# Mutational analysis of a nanobody against a Flavobacteriaceae phage protein

An aspartate, the first of three in a row, marks the site studied here on a phage protein from Flavobacteriaceae. It begins an acidic loop that follows a short, largely hydrophobic helix. All structures and binding effects below were computed rather than measured, and may be mistaken.

Target sequence: MADTKHTTFKEITKDQISNWKKTKTGLRQIEVPVDGGEPAKFIICKPTRNLLPSITQYGKDENIEALNRLLVTNCVLGGDMLYMDDDSGDMAVYLAVLAEVGKLMQAKGVISKII

Starting nanobody: QVQLVESGGGLVQTGDSLRLSCAASGREFSRYIMGWFRQAPGKERELVAAISPRLGYTYYADFAKGRFTISRDNAKNMLYLRMSSLKPEDTAVYYCAASRNVRSLFQSEEDYYWGQGTQVTVSS

Structure prediction before any mutation:
Amino acid sequence: MADTKHTTFKEITKDQISNWKKTKTGLRQIEVPVDGGEPAKFIICKPTRNLLPSITQYGKDENIEALNRLLVTNCVLGGDMLYMDDDSGDMAVYLAVLAEVGKLMQAKGVISKII
Amino acid sequence: QVQLVESGGGLVQTGDSLRLSCAASGREFSRYIMGWFRQAPGKERELVAAISPRLGYTYYADFAKGRFTISRDNAKNMLYLRMSSLKPEDTAVYYCAASRNVRSLFQSEEDYYWGQGTQVTVSS
């Protein structure tokens, strides 16, 4: 309950974003289309390396729910969070947000050469 | 199935505070997104605030931000709306509502369970 200070995107201020930039990296504003409505909007950040042991362990255990919860808790800084609740949220929005967080963990354009 | 009964409405003056309560019957209260709606005479019903069942995420309409606080107690099957700094334009019948999913909250009112409403009247 205490991790949801910013439960609508409209409540996120420029000062809050500035504060996040001081301690978080890879900040992205994302917008997920919702049929028949306004898009769901979020601010996400790059997962930190200290999450890697937990990510690895949950992956080995095939505990996808725990992995997803870890990523949301640590990497979704705020937004239209009603969509993200376990029981009443929206699966498509939830998965889209997690996919965007996942993209932040991956290097792009890796070049690999035999030497 | 859930049945909803609102209470706590009444006549108050501009600037007053009021706490609305909604008692729910049924075992599945903890799985519903809960909301408060209001309807003034001659106007369409509008969403005031909502709260998600497990993680307690909230939503507030623009007119409610900073003045109204939604909360829930899953152990007691209760939903609350604390209204402060009340204005005459807040005069309406306030309805408690329950839905299984967030899309219904913003797009379709037919998927809700509704209470009978409680009247709030704010005089100048």

Numbering runs sequentially along each chain, not by an antibody convention. Mutations were always in the binder, and each variant was built from and compared with the best design so far, the incumbent.

## 1. R54G and Q107L

Binder Arg54, in CDR2, formed a salt bridge with target Asp86 and a backbone hydrogen bond to Asp85, close to the like-charged Arg69. Gln107, in CDR3, bonded to the target's Asp35 backbone and touched Gly36. With both mutations, the complex was predicted to be far less stable. No reliable pose emerged, so the loss could not be apportioned.

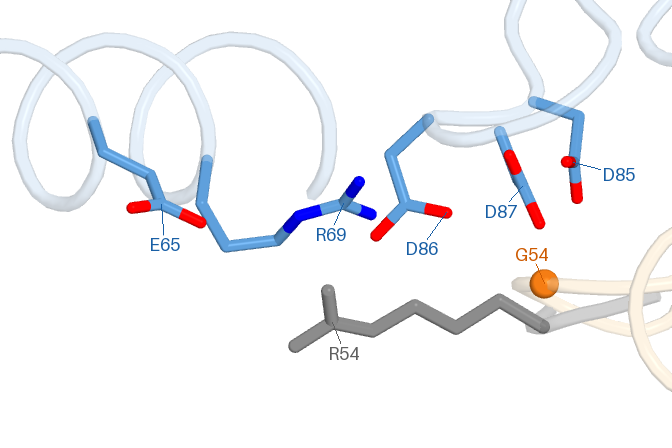
R54G near target Arg69, Asp85 and Asp86, with the old side chain gray, the new residue orange and target residues blue. These views use one predicted model apiece and draw its polar contacts as dashes; the description keeps to bonds found in a majority of the models.

## 2. N101W

Binder Asn101, in CDR3, only grazed target Ser88. The main predicted effect of N101W was a weaker interaction. Tryptophan merely brushed target Asp87, Ser88 and Gly89, while binder Arg103 lost its packing on Asp90, suggesting that the bulk disturbed CDR3 for little return.

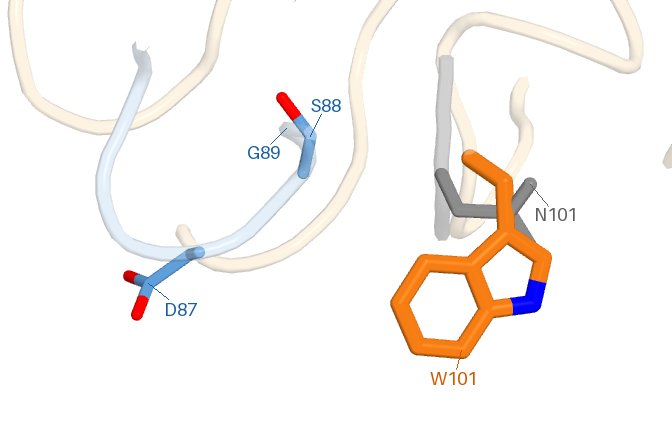
N101W beside target Asp87, Ser88 and Gly89.

## 3. R54S

R54S removed the arginine that paired with target Asp86. Predicted affinity stayed about level with the incumbent's, which was retained. Serine kept the backbone bond to Asp85 and lay against Asp86 and Asp87. Losing the salt bridge may have been offset by relieving repulsion from target Arg69.

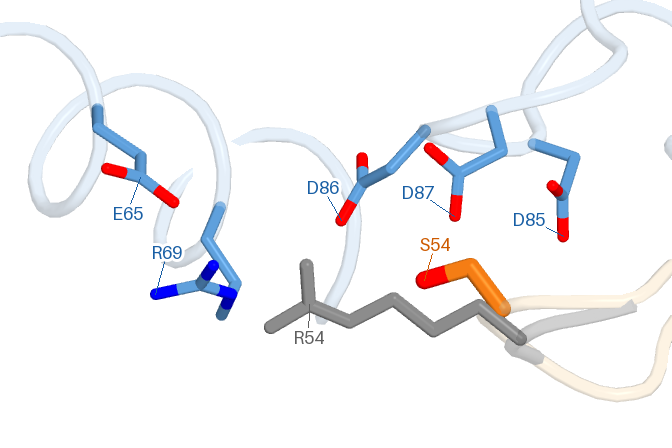
R54S near target Arg69 and Asp85 to Asp87.

## 4. R54N and N101L

These mutations replaced the binder's partner for target Asp86 and its faint contact with Ser88. Given both, the binder was expected to bind worse. The model found no dependable pose from which to infer why.

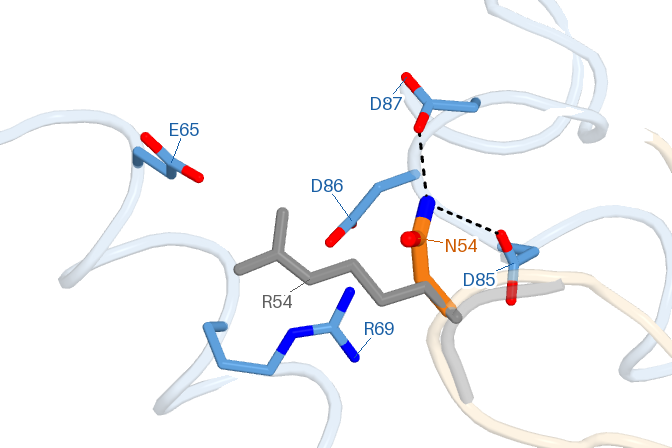
R54N near target Arg69, Asp85 and Asp86.

## 5. Y57R

Binder Tyr57, in CDR2, lay across target Thr4, Met81, Leu82, Met84 and Asp85. The Y57R variant was modelled as binding about as tightly as the incumbent and was not adopted. The pose shifted, with arginine touching Asp85 and forming a salt bridge to Asp86. Charge pairing apparently compensated for lost hydrophobic contact.

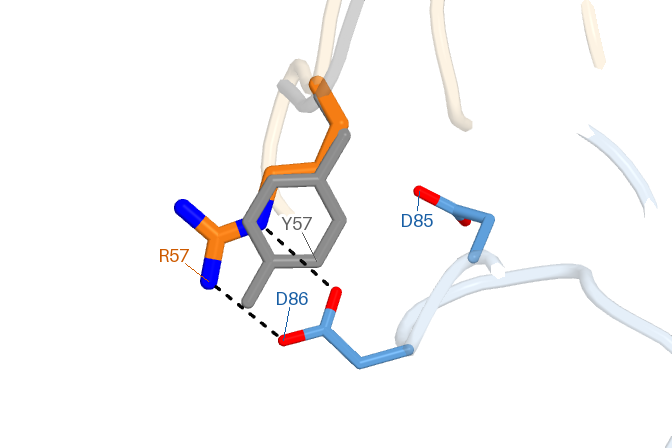
Y57R with target Asp85 and Asp86, the old binder laid onto the new pose.

## 6. P53G and N101R

Binder Pro53 rested on target Asp85 and Ser88, and Asn101 barely reached Ser88. Once both were mutated, the predicted interaction was strengthened, and this variant became the incumbent. Gly53 made a backbone hydrogen bond to Ser88, while Arg101 had no persistent contact. Glycine may have freed CDR2 to settle, and arginine may have complemented the acidic loop at a distance, but neither was tested alone.

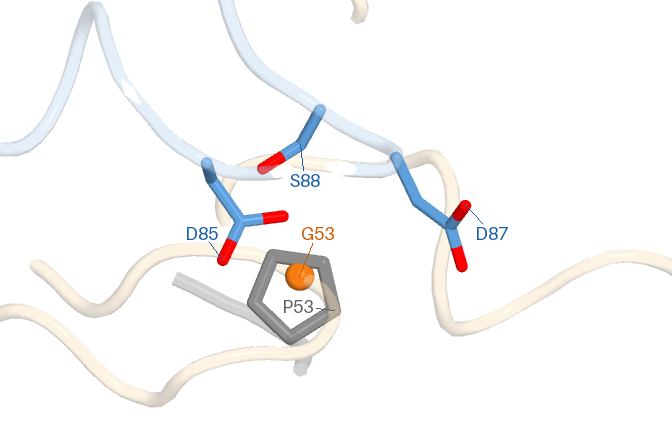
P53G beside target Asp85, Asp87 and Ser88.

## 7. T58S and V102I

Binder Thr58 made a backbone hydrogen bond to target Thr7, and Val102 sat against Leu82 and Tyr83. With these two mutations, the computed complex was less stable. Both new residues kept the same contacts, leaving the decline unexplained.

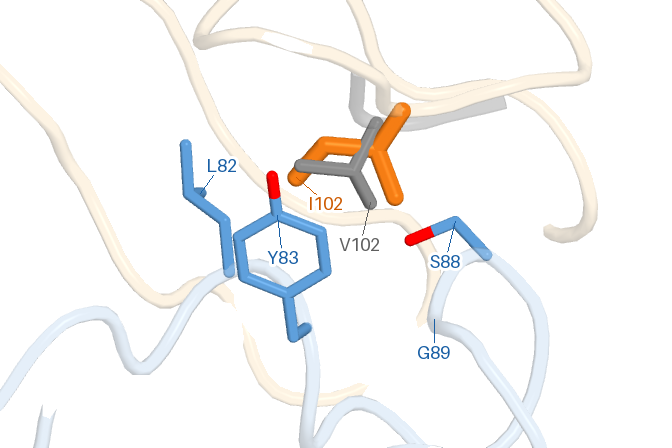
V102I beside target Leu82 and Tyr83.

## 8. S52D

Binder Ser52 touched and hydrogen-bonded to target Asp85. S52D was predicted to weaken the interaction greatly. No credible pose was obtained, but a carboxylate here would plausibly be repelled by Asp85.

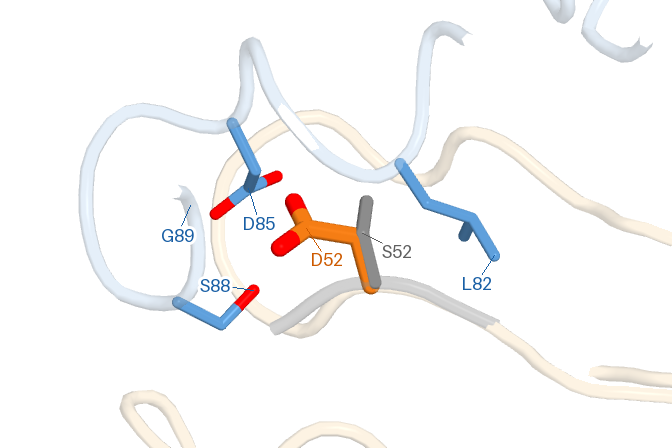
S52D near target Leu82, Asp85 and Ser88, the variant laid onto the earlier pose.

## 9. A50Y and Y57I

Binder Ala50 skimmed target Leu82, while Tyr57 now covered Thr7, Met81, Leu82, Met84 and Asp85. Predicted affinity sank far below the incumbent's. Without a trustworthy pose, crowding at position 50 and loss of the ring at 57 both remained possible causes.

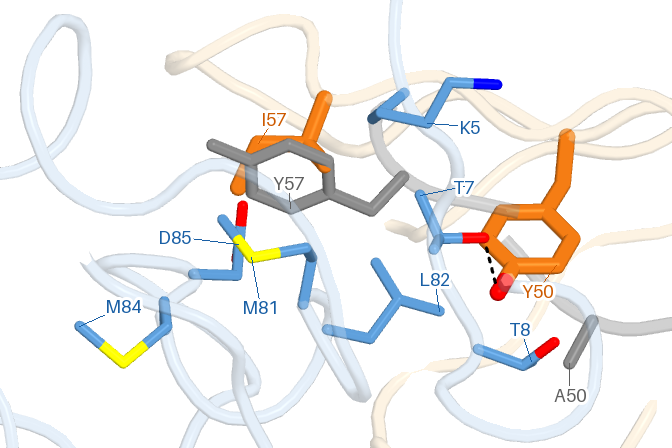
Y57I and A50Y near target Met81, Leu82, Met84 and Asp85.

## 10. Y57R and T58E

This pair altered the binder's cover over the target helix and the residue bonded to target Thr7. So mutated, the binder was expected to bind far worse, and its pose was unresolved. Y57R had been tolerated earlier, which casts suspicion on the glutamate, although the incumbent had since changed.

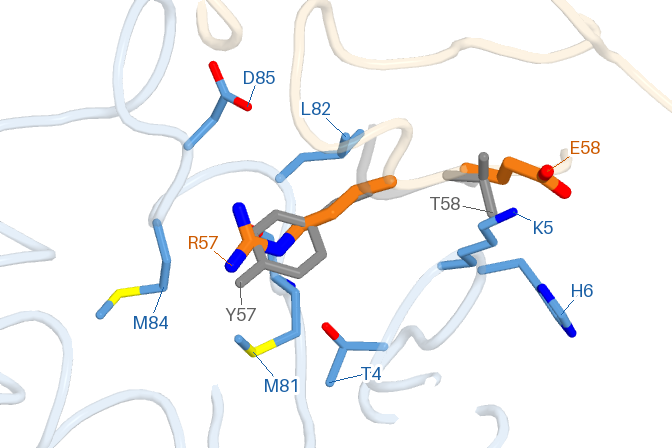
Y57R and T58E near target His6, Met81, Leu82 and Asp85.

## 11. S52N and F106M

Binder Ser52 bonded to target Asp85, and Phe106, in CDR3, leaned on Leu82. The variant bound less tightly in the model. Asn52 kept the bond and reached Leu82, but Met106 only brushed Leu82 and Tyr83. Binder Gly53 and Arg54 lost their backbone bonds to the acidic loop, which may have outweighed new salt bridges elsewhere.

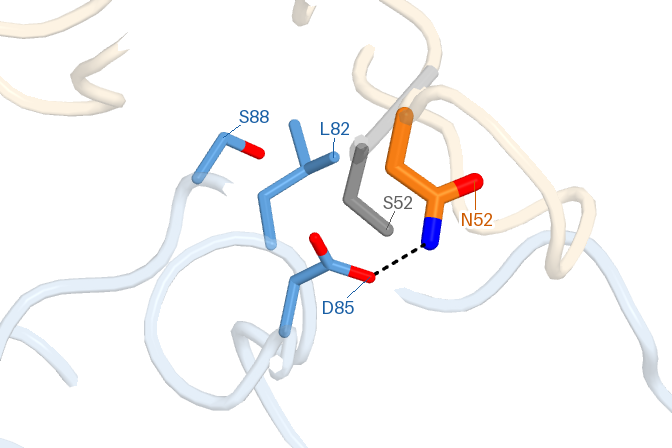
S52N beside target Leu82, Asp85 and Ser88.

## 12. Y57L and T58V

Binder Tyr57 spanned the end of the target helix, and Thr58 held target Thr7. Once both became aliphatic, the predicted interaction was severely undermined. Val58 kept the backbone bond, but Leu57 missed Met84, and binder Gly53 and Arg54 lost their backbone bonds. CDR2 seemed less well seated, though neither mutation was isolated.

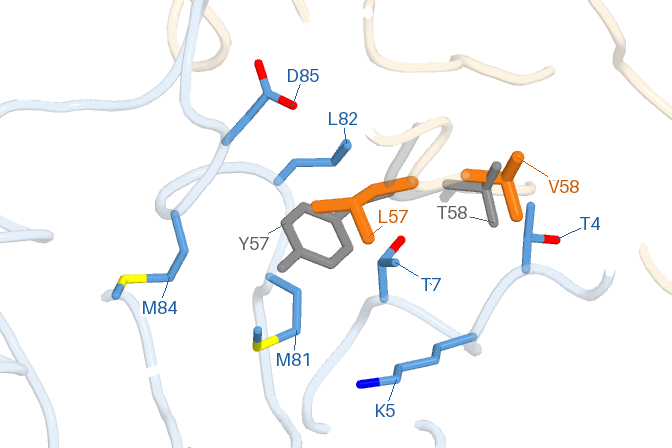
Y57L and T58V near target Thr7, Met81, Leu82 and Met84.

## 13. L55N

Binder Leu55 lay against target Asp85 and Asp86, bonding to Asp85 through its backbone. With L55N, the complex was predicted to be more stable, and the variant became the incumbent. Asparagine preserved those contacts and added a hydrogen bond to the Asp86 backbone. An amide probably suited this polar surface better than a hydrocarbon.

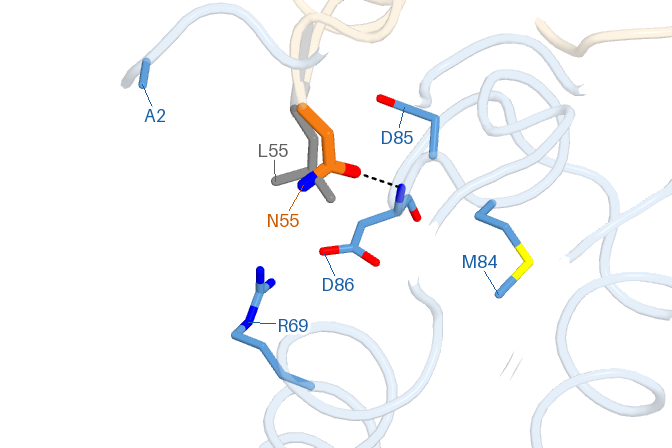
L55N beside target Arg69, Asp85 and Asp86.

## 14. Y57E

Binder Tyr57 still covered target Thr7, Met81, Leu82, Met84 and Asp85. The chief predicted consequence of Y57E was a much weaker interaction. The pose shifted, glutamate made no lasting contact, and binder Asn55 lost its hold on Asp86. Unlike arginine, glutamate presumably could not offset the lost packing by pairing with the aspartates.

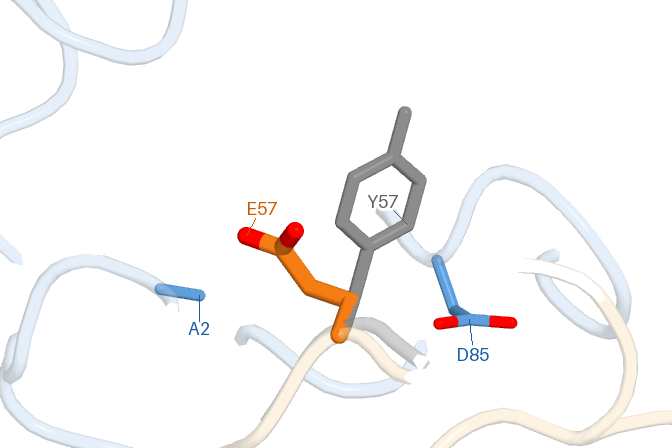
Y57E with target Ala2 and Asp85, the old binder laid onto the new pose.

## 15. T58Y and F106L

Binder Thr58 now made two hydrogen bonds to target Thr7, whereas Phe106 no longer touched the target consistently. Predicted affinity rose above the incumbent's, and both mutations were carried forward. Tyr58 traded those bonds for packing on His6, and Leu106 settled against Leu82 and Tyr83. Binder Tyr57 also gained a hydrogen bond to target Arg69. Better packing was a likely cause, though the two contributions were inseparable.

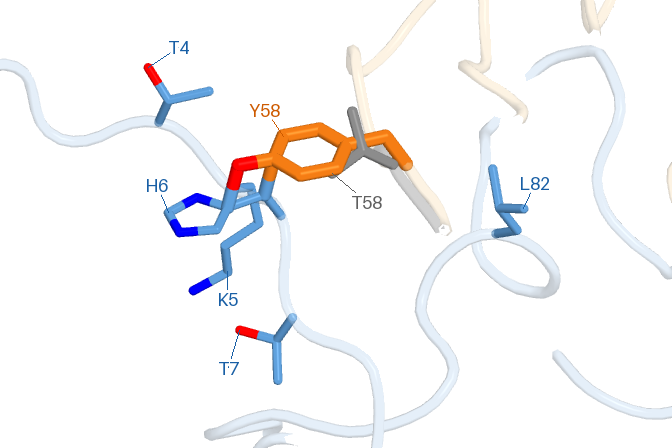
T58Y near target Lys5, His6 and Thr7.

## 16. S52T and R54S

Binder Ser52 and Arg54 both bonded to target Asp85, and Arg54's salt bridge had moved to Asp87. Given these mutations, the binder was expected to bind about the same, so the incumbent stood. Thr52 kept the bond and touched Leu82, while Ser54 kept the backbone bond. The salt bridge again appeared dispensable.

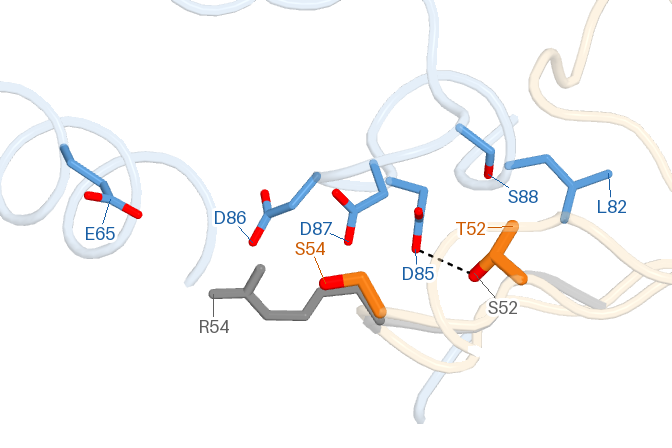
R54S and S52T near target Leu82, Asp85 and Asp87.

## 17. G53E and Y57S

Binder Gly53 scarcely met target Asp85, while Tyr57 contacted Lys5, Met81, Leu82, Met84 and Asp85 and bonded to Arg69. This variant was predicted to bind far less tightly. No convincing pose was found, and either charge repulsion or the missing ring could have been responsible.

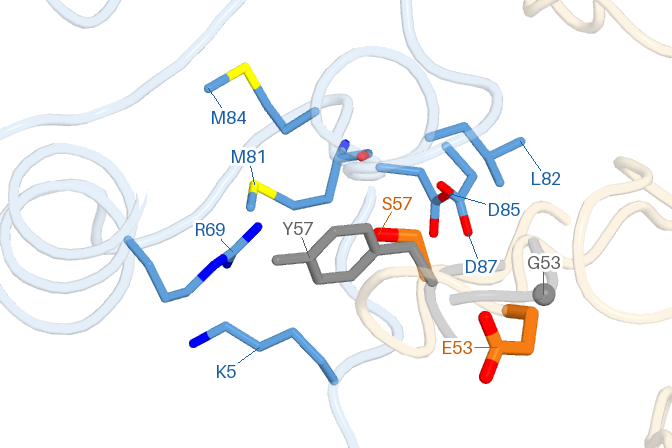
Y57S and G53E near target Arg69, Met81, Leu82 and Asp85, the variant laid onto the earlier pose.

## The resulting design

The best design was variant 15, carrying P53G, L55N, T58Y, N101R and F106L. It was predicted to bind far better than the starting nanobody, with moderate confidence in the modelled interface.

Final sequence: QVQLVESGGGLVQTGDSLRLSCAASGREFSRYIMGWFRQAPGKERELVAAISGRNGYYYYADFAKGRFTISRDNAKNMLYLRMSSLKPEDTAVYYCAASRRVRSLLQSEEDYYWGQGTQVTVSS

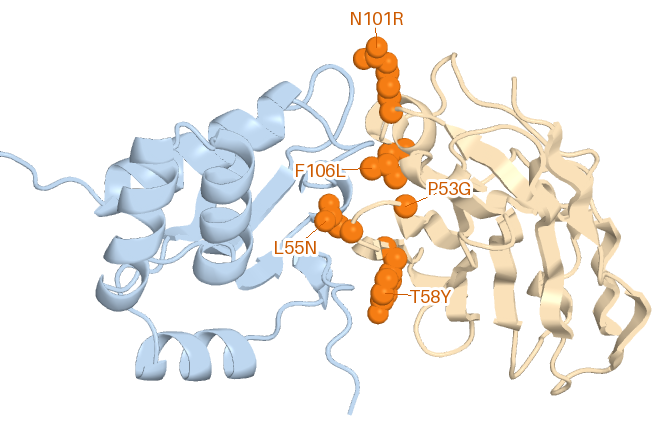
The final complex, with the target pale blue, the binder pale orange and side chains that differ from the start as orange spheres.

## What the target wants from a binder

At the acidic loop, the predictions favored neutral hydrogen bonding: a small hydroxyl at binder position 52 for target Asp85, backbone bonds from 54 and 55, and asparagine at 55 for the Asp86 backbone. Binder Arg31, Arg54 and Arg103 paired with the loop's aspartates, although serine served about as well at 54. Glycine at 53 and arginine at 101 were favored as a pair.

At the helix, they favored hydrophobic cover of target Leu82 and its neighbors by binder Ile33, Tyr57, Tyr59, Val102 and Leu106, with Tyr58 reaching target His6. Tyr57 had the broadest reach, and only arginine, in a shifted pose on the starting design, matched it.

The predictions argued against tryptophan at 101 and, most strongly, against added negative charge in CDR2. Aspartate at 52 and glutamate at 57 were each heavily disfavored alone, as were the double mutants containing glutamate at 53 or 58.